Antibody Fv variants against cyclic pyranopterin monophosphate synthase

This site on cyclic pyranopterin monophosphate synthase from Agaricomycetes mixes hydrophobic side chains with acidic and basic ones. A binder has to cover nonpolar surface while accommodating charges that are costly to take out of water. All structures and binding outcomes here are computational estimates, with no measurements behind them.

Target sequence: MVDVSDKSVTKRTATAIGRIYIPPIAYDLVVSDYPVDNDNAVEDGKTEAKTKALRKGDALTAAQLAAIMGSKKTHDLIPLCHPLPLTKVAVTLTPERDENVSGTHRHSIKCQATVTTEGKTGVEMEALTAVSVGLLTVWDMLKAVAGKEMVIGDIYVSEKSGGRSGDFSLSR

Starting Fv: VH: QITLKESGPTLVKPTQTLTLTCTVSGFELAKFEMHWIRQPPGKALEWLGVIYIMGTTLYNAAFMSRLTITKDNSKNQVVLTMNNMDPVDTATYYCARFDLLTIALDYWGQGTLVTVSS VL: DIQMTQSPSSLSASVGDRVTITCKASQDIDGKLAWYQQKPGKAPKLLIYDASSRFTGVPDRFSGSGYGTDFTFTISSLQPEDIATYFCQQSDALPYTFGQGTKLEIK

Predicted complex (target, then binder):
């Protein structure tokens, strides 16, 4: 646990970014506006079908909530982190599709978390924890359709500001 | 009522290009993945390829150099193009809708038999 | 590619009989298996998805079970209208692959 007794209280922010890479079928589930409630719902499997139908919008919303809650529990998960009073946690999840070197498309969900506190320590660990928990929640929501083809990766701190060391920004 | 119907030539000469059109009704094409499957006479069904909702295509490696799948959501049409036809490509060709809720091909067209011969 | 081996290739049974058809995958596909009914000259119809879930409108005499590599399709009491070819399909990996089919007849 880092001793911060000599540091000044300032407004401190950190932004973290990470991605979950997913197959096209899972990407379709996230981005499509397919029918959620079908009046012809199957008599057997009706509850399971409704659960699958609700995942589209709910998956990203559930991940956003989980990321926010996860950031507030960072000190419970990361043994040397101080408990911090967070003043703001902003999380976005954005579907992305890009072409890789071989001309095929790569599909992912980007999670970005910006965390703010007023205190004596930075909040990069809280931002990283938010992203990590958000992406794990996406994994859990998509695992039924994505099979064995998901990869969480590219998690990093992209910006921080405040404190004695000054501001920092890393574009990726 | 959900319907899918394959249309196109029923006789094709060797080396020619086959073009089949799947016309759908009773659902929004833009909201579903569409697949092509064929059945050679007396043989098991063979999966050919898919066009995903966002437009990405994937093809069976055995055919991928000869296949193109496209769609026009405004016309409710999915098109299969298969180059360099050979008599072994004689089969009934089906389009089918894929349902993300069931993870299955829930509605199929009636199929169209395509014969490849001189 | 995942091979799907279906047995028997044909079957003759009486009205009211319990009918069982099996499907074996060459590798673990979890529960990602569907069963279809196809009558001559007609489109295939989805009966069972996710190994055991009945599709909309499918009578409860049709059922499926299994996980991993070994799957079973059952008609608990055969009806005259059940004359058809039945086949399984895995959806775990592309290309999707199909069993060769079981032709069911009423004797």
């Amino acid at each position: 646990m880092v001793d911060v007794s000599d540091k000044s209280v300032t407004k401190r922010t950190a932004t973290a970014i990470g991605r979950i890479y997913i197959p096209p079928i899972a990407y379709d589930l996230v981005v499509s506006d397919y029918p959620v409630d079908n009046d012809n719902a199957v008599e057997d499997g009706k509850t399971e079908a409704k659960t699958k139908a609700l995942r589209k919008g709910d998956a990203l919303t559930a991940a956003q909530l989980a990321a926010i809650m996860g950031s507030k529990k960072t000190h419970d998960l990361i043994p040397l982190c101080h408990p911090l009073p967070l003043t703001k946690v902003a999380v976005t999840l954005t579907p992305e599709r890009d072409e890789n070197v071989s001309g095929t498309h790569r599909h992912s969900i980007k999670c970005q978390a910006t965390v703010t506190t007023e205190g004596k320590t930075g909040v990069e660990m809280e931002a990283l924890t938010a992203v990590s928990v958000g992406l794990l929640t996406v994994w859990d929501m998509l695992k039924a359709v994505a099979g064995k083809e998901m990869v969480i990766g590219d998690i990093y701190v992209s910006e921080k500001s405040g404190g004695r060391s000054g501001d920092f920004s890393l574009s990726r | 009522q959900i319907t899918l119907k394959e249309s196109g030539p029923t006789l094709v000469k060797p080396t020619q290009t086959l073009t089949l059109t799947c016309t759908v009704s009773g659902f929004e094409l833009a909201k579903f993945e569409m697949h092509w499957i064929r059945q050679p006479p007396g043989k098991a069904l063979e999966w050919l390829g898919v066009i995903y909702i966002m437009g990405t295509t994937l093809y069976n490696a055995a055919f991928m150099s000869r296949l193109t799948i496209t769609k026009d959501n405004s016309k409710n049409q999915v098109v299969l193009t298969m180059n360099n036809m050979d008599p072994v490509d004689t089969a009934t060709y089906y389009c089918a809708r894929f349902d993300l809720l069931t993870i299955a091909l829930d509605y199929w067209g009636q199929g169209t038999l395509v014969t490849v011969s001189s | 590619d995942i091979q799907m081996t279906q047995s028997p290739s044909s079957l003759s049974a009486s009205v009211g009989d319990r009918v069982t058809i099996t499907c074996k995958a060459s590798q673990d596909i979890d529960g990602k298996l569907a069963w279809y009914q196809q009558k001559p000259g007609k489109a295939p119809k989805l009966l069972i998805y996710d190994a055991s879930s009945r599709f909309t409108g499918v009578p409860d005499r049709f059922s499926g079970s299994g996980y991993g590599t070994d799957f079973t399709f059952t008609i608990s009491s055969l009806q005259p209208e059940d004359i058809a070819t039945y086949f399984c399909q895995q959806s775990d990996a592309l290309p999707y692959t199909f069993g060769q089919g079981t032709k069911l007849e009423i004797k």

HC and LC mark the binder's heavy and light chains, and residues without a prefix belong to the target. Numbering is sequential along each chain. Each candidate is compared with the parent, the best design so far.

1. Isoleucine in place of HC Thr57 improves predicted binding and is carried forward. Neither side chain holds a steady contact with the target, so the effect may be indirect. Elsewhere, HC Met54 gains packing against Ser32, HC Thr56 against Pro24, and LC Asp92 against Lys148.

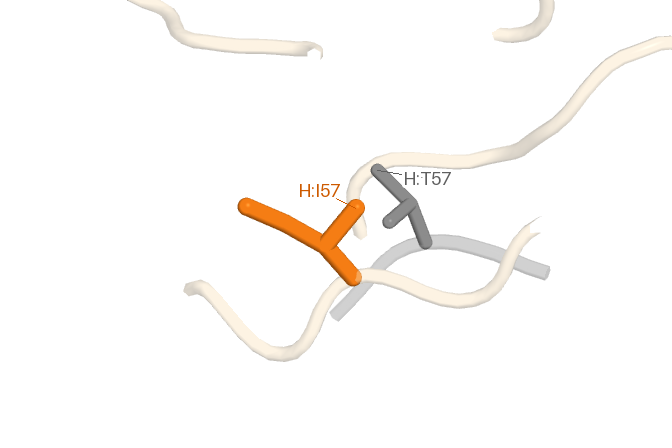
Isoleucine (orange) in place of HC Thr57 (gray), with no target residue (blue in other close-ups) near enough to draw. Each close-up shows one of several predicted models, with close polar atoms joined by dashes; some don't hold up in repeat predictions, and the text doesn't count them.

2. Lysine in place of HC Ile53 ranks far worse. The isoleucine rests against Asp28, Ser32 and Tyr34, with a backbone hydrogen bond to Asp28. The candidate cannot be placed reliably on the target, which suggests that compact nonpolar packing matters more here than offering Asp28 an opposite charge.

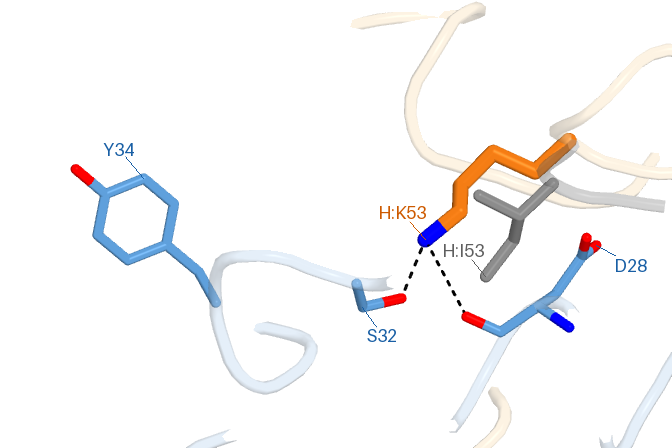
Lysine in place of HC Ile53, beside target Asp28, Ser32 and Tyr34.

3. With asparagine in place of HC Leu100, predicted binding is greatly reduced. Leucine lies against Ile25, Asp28, Leu29 and Tyr34, and its backbone hydrogen-bonds to Tyr34. No dependable complex emerges with asparagine, whose polar amide probably suits this largely hydrophobic patch poorly.

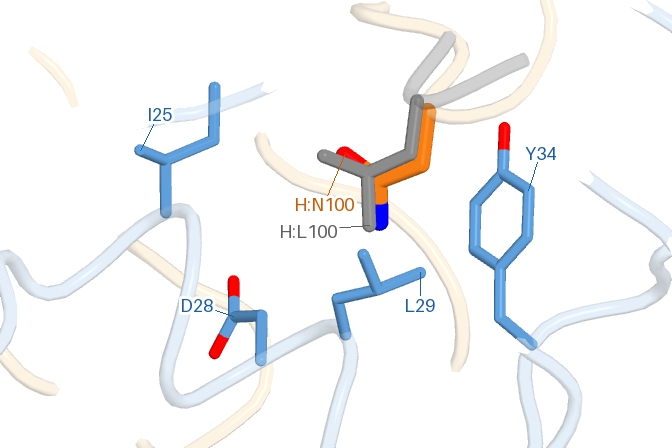
Asparagine in place of HC Leu100, overlaid on the parent's pose with target Ile25, Asp28, Leu29 and Tyr34.

4. Aspartate in place of HC Thr56, together with leucine in place of HC Ile103, is predicted to be beneficial, and both enter the parent. Threonine touches Pro24 and hydrogen-bonds to His107. Aspartate keeps these contacts, adds a salt bridge to Arg97 and a hydrogen bond to His105, and packs against both histidines. HC Ile103 only grazes Ala144 and Val145, whereas leucine settles against Thr47 and Val145. LC Tyr49 also gains a hydrogen bond to Glu48, and LC Asp50 one to the Thr47 backbone. Charge pairing and closer packing may both contribute.

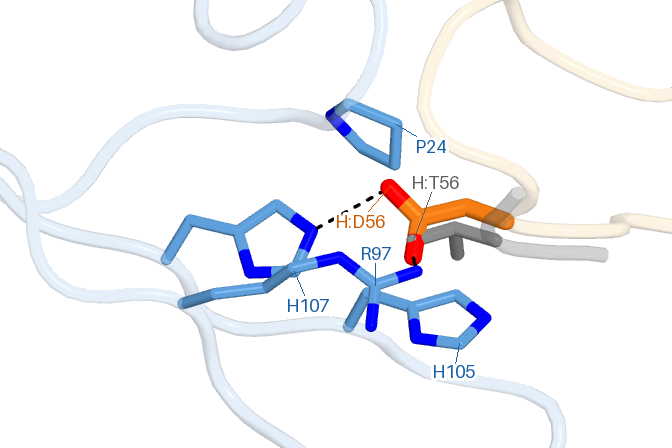
Aspartate in place of HC Thr56, among target Pro24, Arg97, His105 and His107.

5. A candidate with tryptophan in place of HC Met54 and methionine in place of HC Leu100 is predicted to bind much worse. In the parent, HC Met54 fits against Tyr27, Asp28, Val31 and Ser32, while HC Leu100 covers Ile25, Asp28 and Tyr34. The candidate's pose is uncertain. A rigid indole may be too bulky, but either replacement could be responsible.

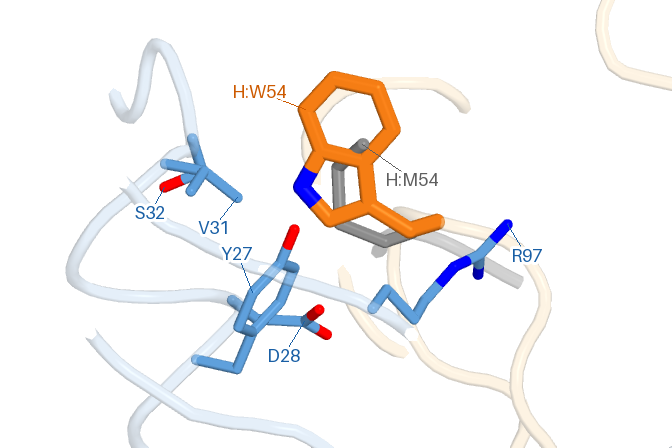
Tryptophan in place of HC Met54, with target Tyr27, Asp28, Val31, Ser32 and Arg97.

6. Serine in place of HC Leu100, paired with leucine in place of LC Lys32, is predicted to be strongly deleterious. Serine offers little of leucine's packing surface, and the other replacement removes the lysine that hydrogen-bonds to the Ala144 backbone. No trustworthy pose results, and the two effects cannot be separated.

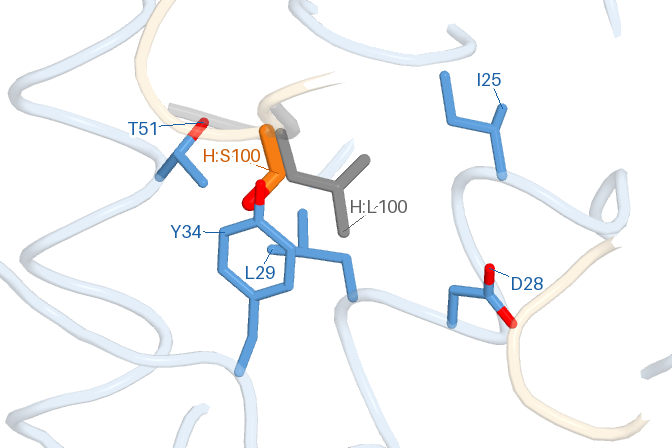
Serine in place of HC Leu100, overlaid on the parent's pose with target Ile25, Asp28, Leu29, Tyr34 and Thr51.

7. Valine in place of HC Asp99 reduces predicted binding. Aspartate hydrogen-bonds to Tyr34, which valine merely brushes. HC Leu101 also loses its packing against Lys52, and HC Leu103 against Thr47 and Val145, so the aspartate may help position the whole CDR-H3 loop.

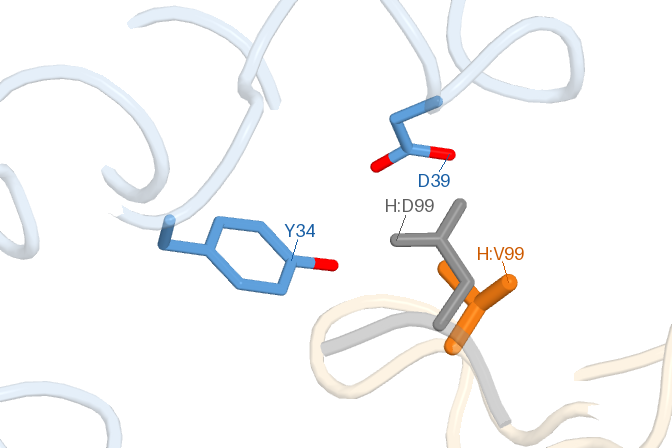
Valine in place of HC Asp99, near target Tyr34 and Asp39.

8. Serine in place of HC Gly55 is predicted to be roughly neutral, and the parent stays. Both residues make only glancing contact with Arg97. The salt bridge from HC Lys31 to Asp33 disappears at little apparent cost, which suggests that it contributes little.

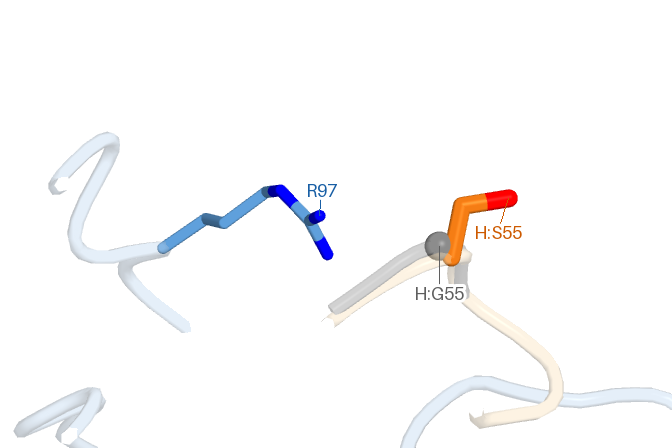
Serine in place of HC Gly55, next to target Arg97.

9. With tryptophan in place of HC Leu100, the candidate ranks worse. The indole meets Asp28, Leu29 and Tyr34, but leucine's contact with Ile25 and its backbone hydrogen bonds to Tyr34 and Thr51 are gone. HC Tyr52 and HC Met54 also lose interactions with Asp28. The larger ring seems to disturb the neighbouring loop, so size probably matters alongside hydrophobicity.

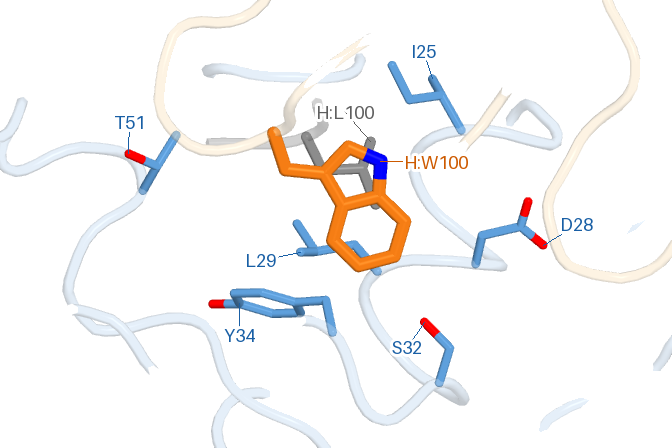
Tryptophan in place of HC Leu100, with target Ile25, Asp28, Leu29, Ser32, Tyr34 and Thr51.

10. Combining valine in place of HC Asp56 with asparagine in place of LC Lys32 sharply reduces predicted binding. Valine cannot reproduce aspartate's polar bonds to Arg97, His105 and His107, and asparagine may be too short to reach the Ala144 backbone. With two changes and no reliable pose, this candidate alone cannot show which loss matters.

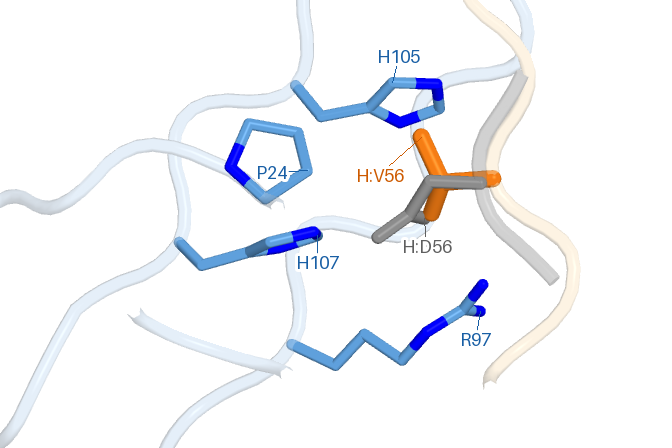
Valine in place of HC Asp56, overlaid on the parent's pose with target Pro24, Arg97, His105 and His107.

11. Valine in place of HC Asp56, on its own, is predicted to be very harmful. Only the Pro24 packing survives at this position, and HC Leu101 and HC Leu103 lose contacts too. This replacement is therefore enough for a large drop, probably because the basic patch around Arg97 favors a carboxylate.

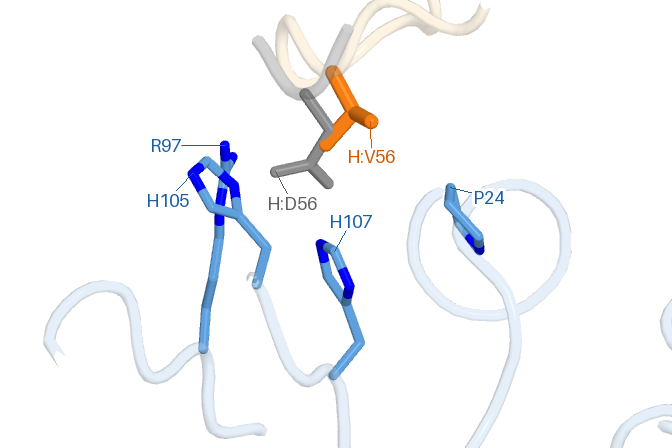
Valine in place of HC Asp56, facing target Pro24, Arg97, His105 and His107.

12. Isoleucine in place of HC Glu33 ranks better and gives the new parent. Glutamate puts a negative charge close to Asp28, whereas isoleucine only skims Ile25 and Asp28. Relief of repulsion is thus a likelier explanation than added packing. Elsewhere, HC Asp56 gains a salt bridge to Arg106, while LC Asp30 loses its bridge to Lys148.

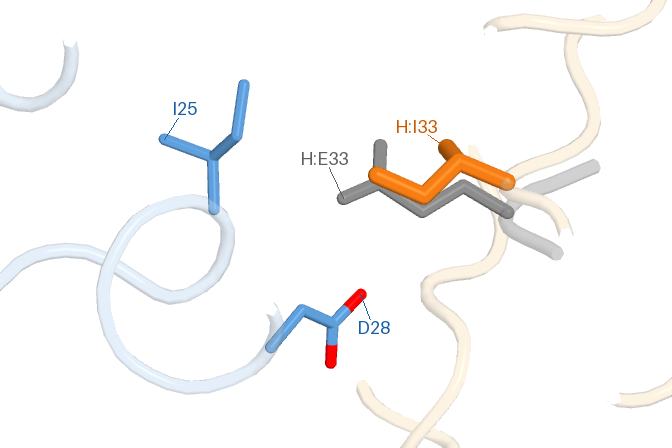
Isoleucine in place of HC Glu33, near target Ile25 and Asp28.

13. With aspartate in place of HC Met54 and glycine in place of HC Leu101, the Fv is predicted to bind far worse. The aspartate forms a salt bridge with Arg97 and a hydrogen bond with His107, but it sits near the like charge of Asp28 and gives up methionine's packing along that helix. Glycine scarcely reaches Tyr34 and Thr51, whereas leucine lies against Val36, Glu48 and Lys52. Repulsion and lost packing plausibly outweigh the new bonds, though each replacement's share is unknown.

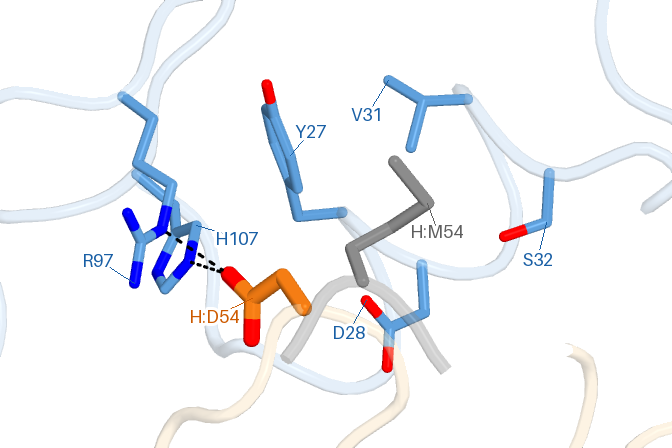
Aspartate in place of HC Met54, with target Tyr27, Asp28, Val31, Ser32, Arg97 and His107.

14. Glutamine in place of LC Asp50 leaves predicted binding essentially unchanged and is not kept. Aspartate hydrogen-bonds to Thr47, while glutamine finds no lasting partner. HC Leu103 loses its packing against Thr47, and LC Tyr49 against Glu48, so this part of the interface appears tolerant.

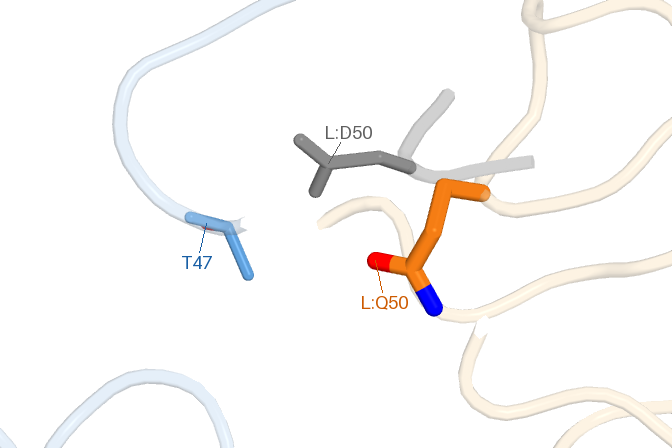
Glutamine in place of LC Asp50, beside target Thr47.

Candidate 12 is the best overall. It ranks far better than the start, and its interface is predicted with confidence. It carries HC Ile33, HC Asp56, HC Ile57 and HC Leu103, with the light chain unchanged.

Final Fv: VH: QITLKESGPTLVKPTQTLTLTCTVSGFELAKFIMHWIRQPPGKALEWLGVIYIMGDILYNAAFMSRLTITKDNSKNQVVLTMNNMDPVDTATYYCARFDLLTLALDYWGQGTLVTVSS VL: DIQMTQSPSSLSASVGDRVTITCKASQDIDGKLAWYQQKPGKAPKLLIYDASSRFTGVPDRFSGSGYGTDFTFTISSLQPEDIATYFCQQSDALPYTFGQGTKLEIK

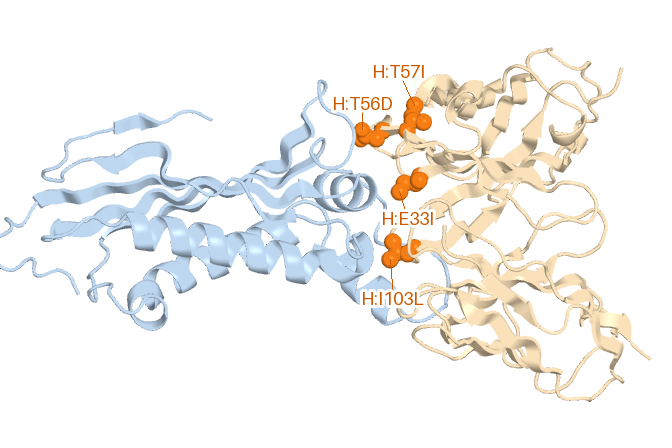
The final complex, with the target pale blue, the binder pale orange and side chains that differ from the start as orange spheres.

Against this target, the predictions favor medium-sized nonpolar side chains facing the stretch from Ile25 to Tyr34, especially HC Ile53 and HC Leu100, with HC Tyr52, HC Met54 and HC Phe98 packing alongside. They favor carboxylates that have suitable partners, as HC Asp56 has in Arg97, Arg106 and His107, and HC Asp99 has in Tyr34. Beside Asp28 they prefer the uncharged HC Ile33, and they also favor HC Ile57, although no direct contact explains why. They disfavor lysine at HC 53, asparagine or tryptophan at HC 100, and valine at HC 56 or HC 99, and they caution against stripping the packing from HC 54 and HC 101 together.